Interviewer: What is the target, and what does the binder start from?

Designer: The target is a bacterial molybdenum cofactor carrier protein, possibly just one domain of it. Its sequence is: MKIISGGQTGADRAALDAARELELPHGGWLPRGRKTENGPLPRSYPLEELDSSEYRPRTEKNILASDGTLIVSFGPLRGGSALTESLARRHDRPCLHINLEETTDNQAVASIMAWLRRNRIATLNVAGPRASGEPRIYQAVLHLLKKISWQELDQGTAVPHHRIYKSL
The binder is a 69-residue minibinder, and this is the first parent sequence: QLSPAQRADEEAREAYRRYRREQGVDEDEEGDIEGQSPATRARIARLQQRVIQAYLRVAQERQQQQQQQ

Interviewer: How does that starting design sit?

Designer: Two binder helices and the loop between them face the target. On helix 1, Arg13 packs on the target's Arg136 despite the like charge, while Tyr16 and Arg20 hydrogen-bond to the backbone of Ser132. In the loop, Asp28 packs on Gly79, and Glu29 bonds with Gly80 and Arg130. On helix 2, Gln48, Val51 and Ile52 line Pro135, Tyr55 lies against Phe74, Arg136, Gln139 and Ala140, and Leu56 meets Gln139. All of this, like every verdict below, is read from computed models of the complex and how well their interfaces rate; nothing is measured.

Interviewer: In which direction does Y16N/Q66S push binding?

Designer: Downward, by a large predicted margin, so the parent sequence stays. Tyr16 packs on Pro135 and bonds to Ser132's backbone; Gln66, far along helix 2, only grazes Asn106 and Lys147. With both mutations, the model can't place the binder reliably. Asparagine lacks tyrosine's aromatic ring, which may matter beside Pro135, but the pair isn't separated.

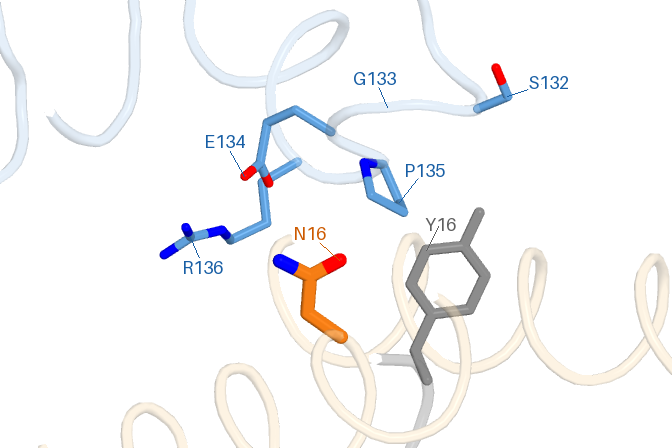
Y16N laid onto the earlier pose near the target's Ser132, Pro135 and Arg136, with the old side chain gray, the new one orange and target residues blue. In every panel, a dashed line is a polar contact in that particular model; the text follows the consensus of the predictions, so the two can differ.

Interviewer: Does R13Y/R20L/E29D/I52W weaken the interaction between the binder and the target?

Designer: Yes, it is predicted to weaken it greatly, and the parent sequence is kept. The changes touch Arg13 at Arg136, Arg20 at Ser132, Glu29 at Gly80 and Arg130, and Ile52 at Pro135. No trustworthy placement remains. One plausible factor is that leucine's side chain can't replace Arg20's hydrogen bond, though any of the four could be responsible.

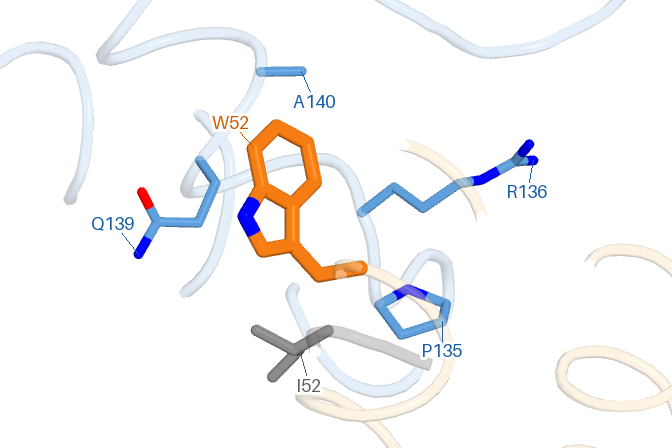
I52W beside the target's Pro135, Arg136, Gln139 and Ala140.

Interviewer: Categorise Y16N/Q48V: affinity-enhancing, affinity-reducing, or affinity-neutral.

Designer: Affinity-reducing, strongly so in the predictions; the parent sequence is unchanged. Tyr16 and Gln48 approach Pro135 from different helices, and with both replaced the docking becomes unreliable. Asparagine again removes the aromatic ring, a likely contributor, but valine's share can't be told apart.

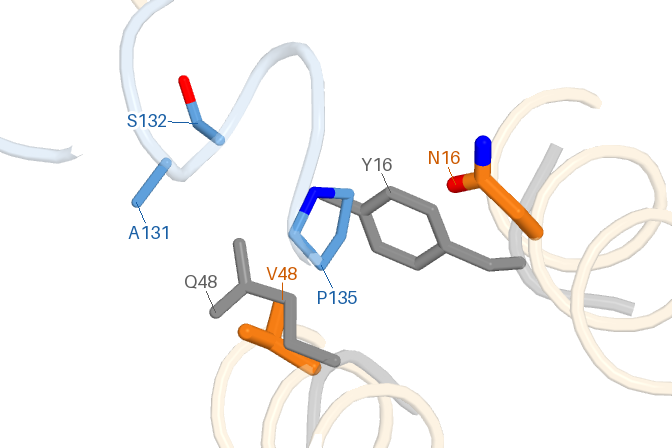
Y16N and Q48V laid onto the earlier pose around the target's Ala131, Ser132 and Pro135.

Interviewer: Is D28N/E30Y something I'd regret ordering, binding-wise?

Designer: Not really; predicted binding is about the same, and the parent sequence carries on. Asn28 loses Asp28's packing on Gly79. Tyr30 only skims Gly79, Gly80 and Arg130, where Glu30 skimmed Arg130 alone. The binder's Tyr55 also stops packing on Gln139. Perhaps tyrosine's extra size counts for little because it settles so loosely.

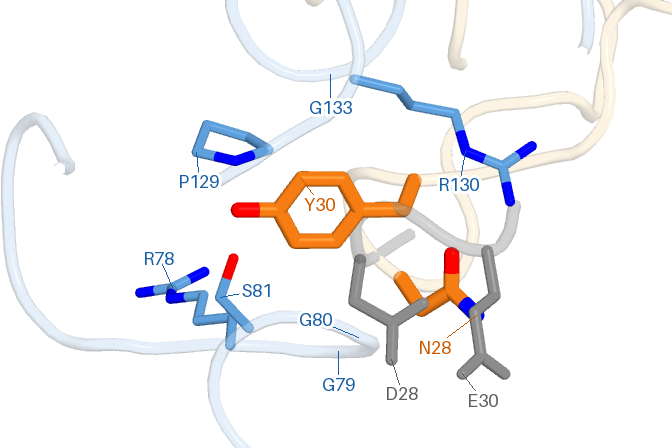
D28N and E30Y in the loop near the target's Gly79, Gly80 and Arg130.

Interviewer: Is D9H/R13E/E30A/Y55T likely to make the binder stickier toward the target?

Designer: No, likely far less sticky, so the parent sequence holds. Asp9 and Glu30 make only light contact, with Arg136 and Arg130. Arg13 packs on Arg136, and Tyr55 covers Phe74, Arg136, Gln139 and Ala140. The mutated binder has no dependable pose. Threonine is much smaller than tyrosine and has no ring, so lost coverage there is a reasonable suspicion, not an isolated cause.

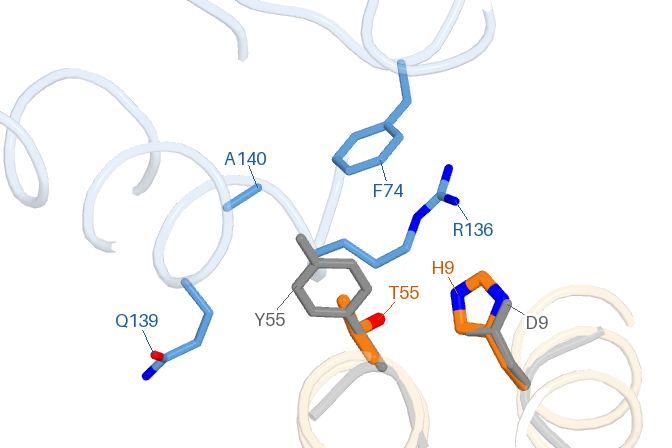
Y55T and D9H laid onto the earlier pose, with the target's Phe74, Arg136, Gln139 and Ala140.

Interviewer: In which direction does E29D/Y55W push binding?

Designer: Downward, and far, in the predictions; the parent sequence remains. Glu29's side chain bonds to Gly80's backbone, while its own backbone bonds to Arg130. Tyr55 is the broad contact on helix 2. Neither can be traced in a credible pose now. Tryptophan keeps an aromatic ring but is bulkier, so size may be the trouble at 55, unless the shorter aspartate is to blame.

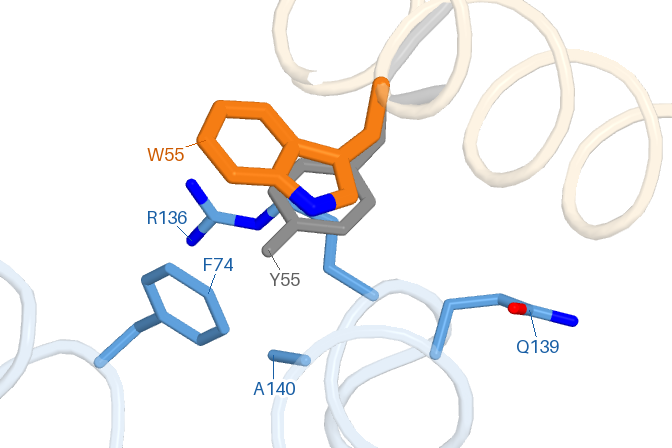
Y55W laid onto the earlier pose by the target's Phe74, Arg136, Gln139 and Ala140.

Interviewer: Does R20K/Q66E weaken the interaction between the binder and the target?

Designer: No, the interaction is predicted to tighten, and this becomes the parent sequence. Lys20 keeps the hydrogen bond to Ser132's backbone. Glu66 now hydrogen-bonds to Asn106, which Gln66 merely brushed. Elsewhere, Ile33 packs on Ser132 and Glu34 on Glu37. A negative charge plausibly suits position 66, close to Lys147, but the two mutations aren't tested apart.

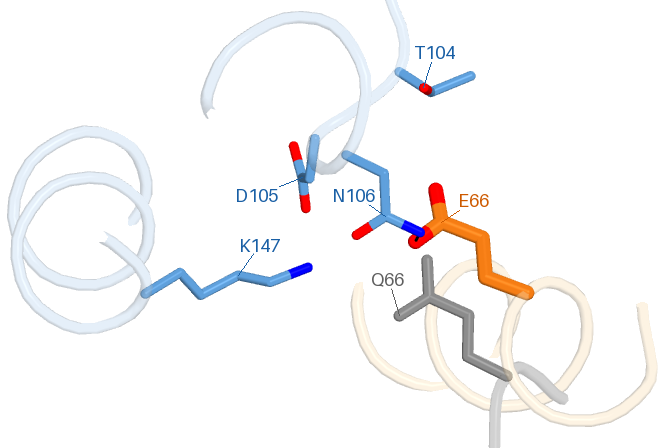
Q66E near the target's Asp105, Asn106 and Lys147.

Interviewer: Categorise R13W/Y16K/E29T/E34V: affinity-enhancing, affinity-reducing, or affinity-neutral.

Designer: Affinity-reducing, with a large predicted drop; the R20K/Q66E parent sequence stands. The changes hit Arg13 on Arg136, Tyr16 on Pro135 and Ser132, Glu29 at Arg130, and Glu34 on Glu37. The binder no longer docks convincingly. Lysine can't supply Tyr16's aromatic surface, which may contribute, but four simultaneous changes hide the main cause.

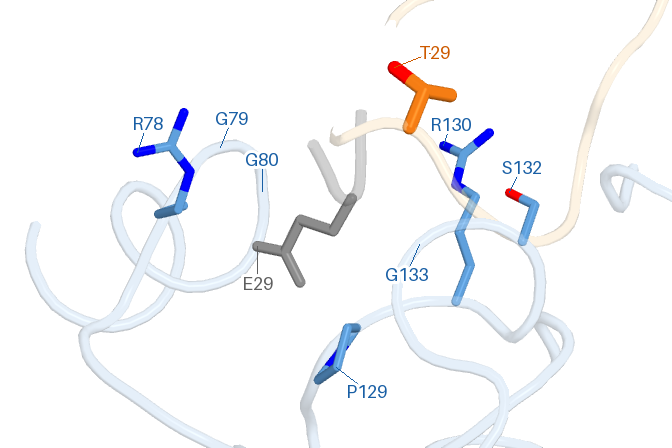
E29T laid onto the earlier pose near the target's Gly79, Gly80 and Arg130.

Interviewer: Is G31I/A59L something I'd regret ordering, binding-wise?

Designer: No, it is predicted to improve binding, and it becomes the parent sequence. Ala59 touches nothing steadily, whereas Leu59 packs on Gln139 and His143. Ile31 makes only light contact with Glu37 and Ser132. Lys20 switches its bond from Ser132's backbone to Gly133's, and Asp28 now packs on Arg78. Leucine's larger nonpolar side chain probably helps at 59, though Ile31 could share the credit.

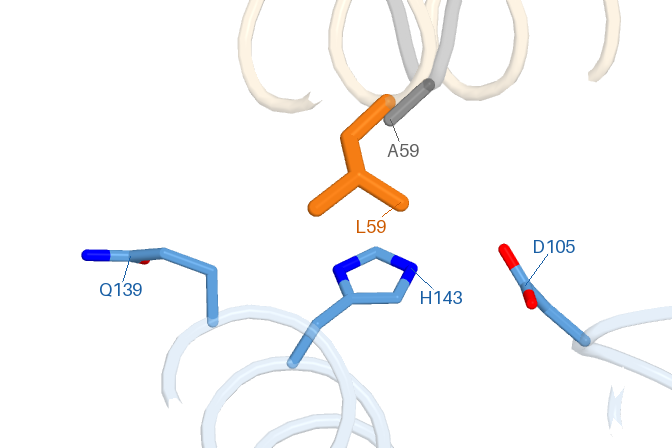
A59L against the target's Gln139 and His143, with Asp105 nearby.

Interviewer: Is D9Q/Y16V/I33K/Q48F likely to make the binder stickier toward the target?

Designer: No, likely much less sticky, and the parent sequence is retained. Asp9 grazes Arg136, Tyr16 serves Ser132 and Pro135, Ile33 packs on Ser132, and Gln48 packs on Pro135. After the changes, no placement is convincing. Valine's side chain can't hydrogen-bond as Tyr16's does, a possible reason among several.

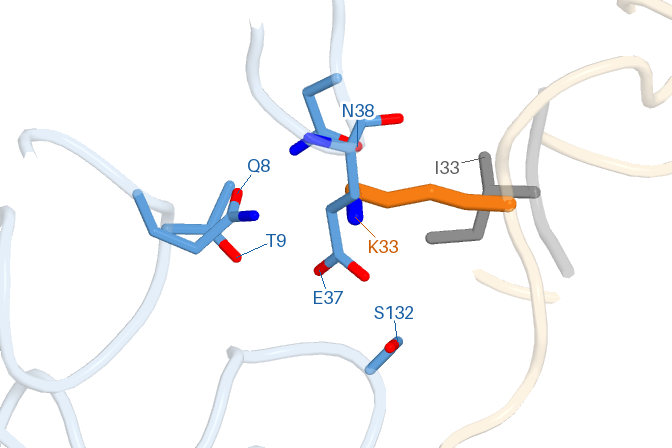
I33K laid onto the earlier pose by the target's Glu37, Asn38 and Ser132.

Interviewer: In which direction does R13D/Q48K push binding?

Designer: Downward, by a large predicted margin; the parent sequence stays. Here the pose is readable. Asp13 gains a salt bridge with Arg136 but sits near the like-charged Glu134. Lys48 still packs on Pro135, while Ile33 loses Ser132 and Glu30 comes close to Glu37, another like charge. These contacts don't fully explain so large a fall.

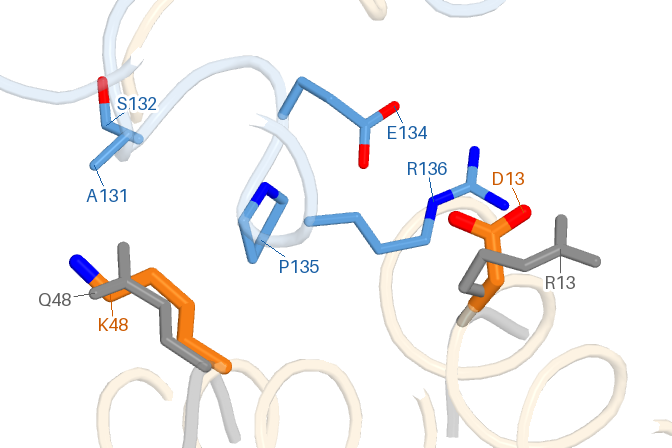
R13D and Q48K near the target's Glu134, Pro135 and Arg136.

Interviewer: Does E34A/L59A weaken the interaction between the binder and the target?

Designer: Yes, it is predicted to weaken it, plainly rather than drastically, so the parent sequence keeps Glu34 and Leu59. Ala34 still skims Glu37 but leaves Thr36. Ala59 gives up the packing on Gln139 and His143. The smaller side chain at 59 likely costs contact, though Ala34 changes alongside it.

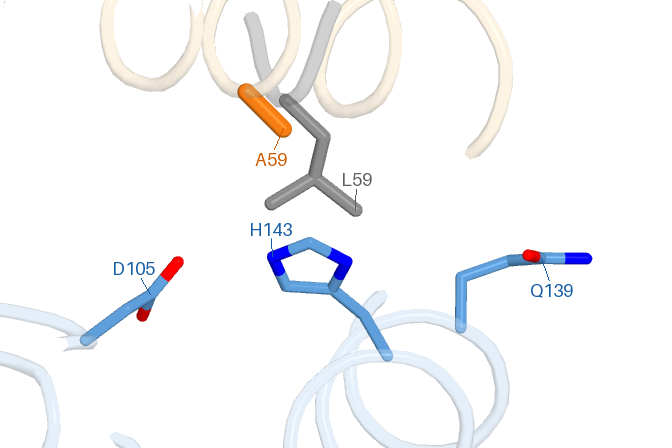
L59A beside the target's Gln139 and His143, with Asp105 nearby.

Interviewer: Categorise V25I/E34I/Q36Y/I52A: affinity-enhancing, affinity-reducing, or affinity-neutral.

Designer: Affinity-enhancing, by prediction, and it becomes the parent sequence. Ile34 packs on Asn38 and pairs backbone to backbone with Glu37, where Glu34 only skimmed the loop. Ala52 gives up Ile52's packing on Pro135 for a light touch. Positions 25 and 36 have no steady contact before or after. Lys20 returns to Ser132's backbone, and Glu30 packs on Gly79 and bonds to Gly80's backbone. Replacing a negative charge near Glu37 with a nonpolar side chain may help, but the gain belongs to the set.

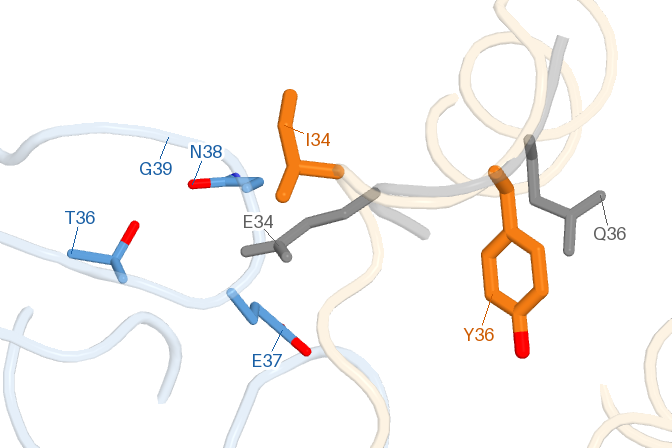
E34I and Q36Y along the target's Thr36, Glu37 and Asn38.

Interviewer: Is D32A/Q48M/L56Q/L59M something I'd regret ordering, binding-wise?

Designer: Probably; predicted binding gets far worse, and the parent sequence is kept. Asp32 has a salt bridge with Arg130 and a hydrogen bond to the target's Tyr55, and Ala32 has no steady contact. Met48 still packs on Pro135, Gln56 on Gln139, and Met59 on His143 but not Gln139. Alanine can't replace aspartate's charge, a likely part of the loss, with three other changes in play.

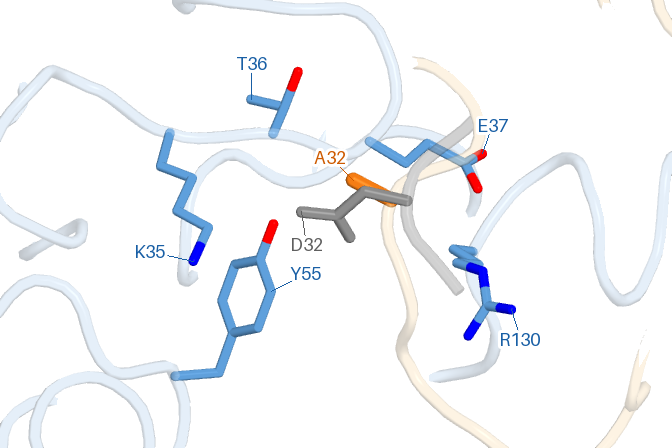
D32A near the target's Glu37, Tyr55 and Arg130.

Interviewer: Is D9N/I33M/A52L/L56Y likely to make the binder stickier toward the target?

Designer: No, likely far less sticky; the parent sequence is unchanged. Met33 loses Ile33's backbone pairing with Glu37 and its packing on Glu37 and Ser132. Leu52 gains packing on Gln139, but Tyr56 barely reaches that residue. Asn9 still just grazes Arg136, and Ile34 slips off Asn38. Tyrosine's bulk and polarity may suit position 56 poorly, but the blame is shared.

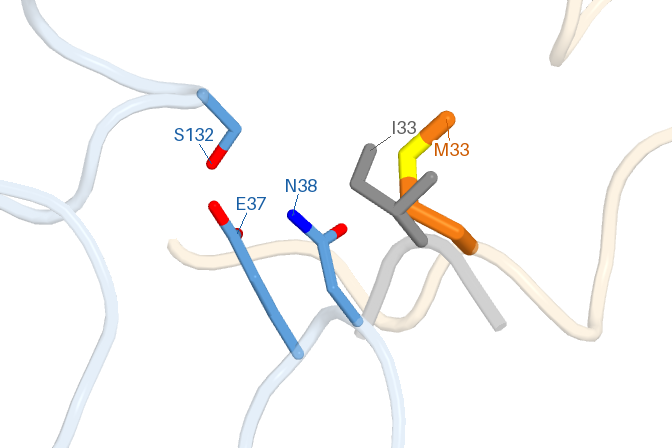
I33M by the target's Glu37, Asn38 and Ser132.

Interviewer: In which direction does R57A/Q63E push binding?

Designer: Nowhere; predicted binding stays about level, and the parent sequence isn't replaced. Position 57 has no steady contact either way. Glu63 gains a salt bridge with Lys147 and contacts His143. Glu66 already pairs with Lys147, so a second negative charge may add little.

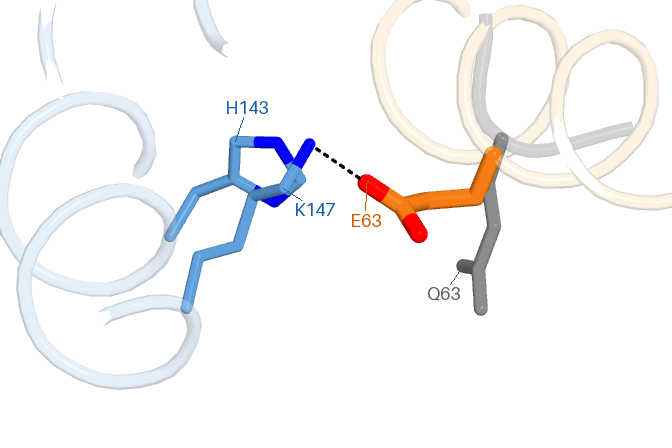
Q63E near the target's His143 and Lys147.

Interviewer: Which design ends up best?

Designer: The parent sequence from V25I/E34I/Q36Y/I52A, which also carries R20K/Q66E and G31I/A59L. It is predicted to be far better than the starting design, with a confidently modelled interface. Whether it really binds is unknown. Its sequence is: QLSPAQRADEEAREAYRRYKREQGIDEDEEIDIIGYSPATRARIARLQQRVAQAYLRVLQERQQQEQQQ

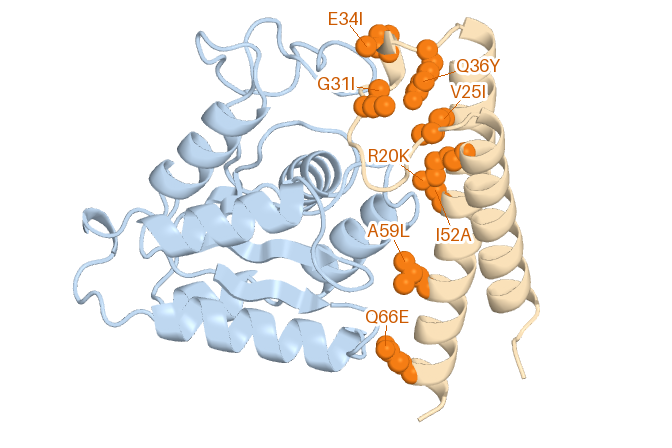
The whole final complex, with the target pale blue, the binder pale orange and the side chains changed from the start as orange spheres.

Interviewer: So what does this target want from a binder?

Designer: The predictions favor a helix 1 that keeps Tyr16 against Pro135 and Ser132, with a lysine or arginine at 20 to reach Ser132's backbone. Arg13 is best left alone: every set replacing it fares far worse, though its contacts don't say why. In the loop, they favor acidic Asp32 for Arg130 and the target's Tyr55, and nonpolar Ile33 and Ile34 along Glu37 and Asn38. On helix 2, they favor Tyr55 over something smaller or bulkier, and leucines at 56 and 59 facing Gln139 and His143. Glu66 suits the patch by Asn106 and Lys147, while alanine is tolerated at 52. What to avoid is stripping the ring from Tyr16, shrinking Leu59, or removing Asp32's charge. Nearly all these lessons come from mutations made together, so each is a lead to test singly, not a settled rule.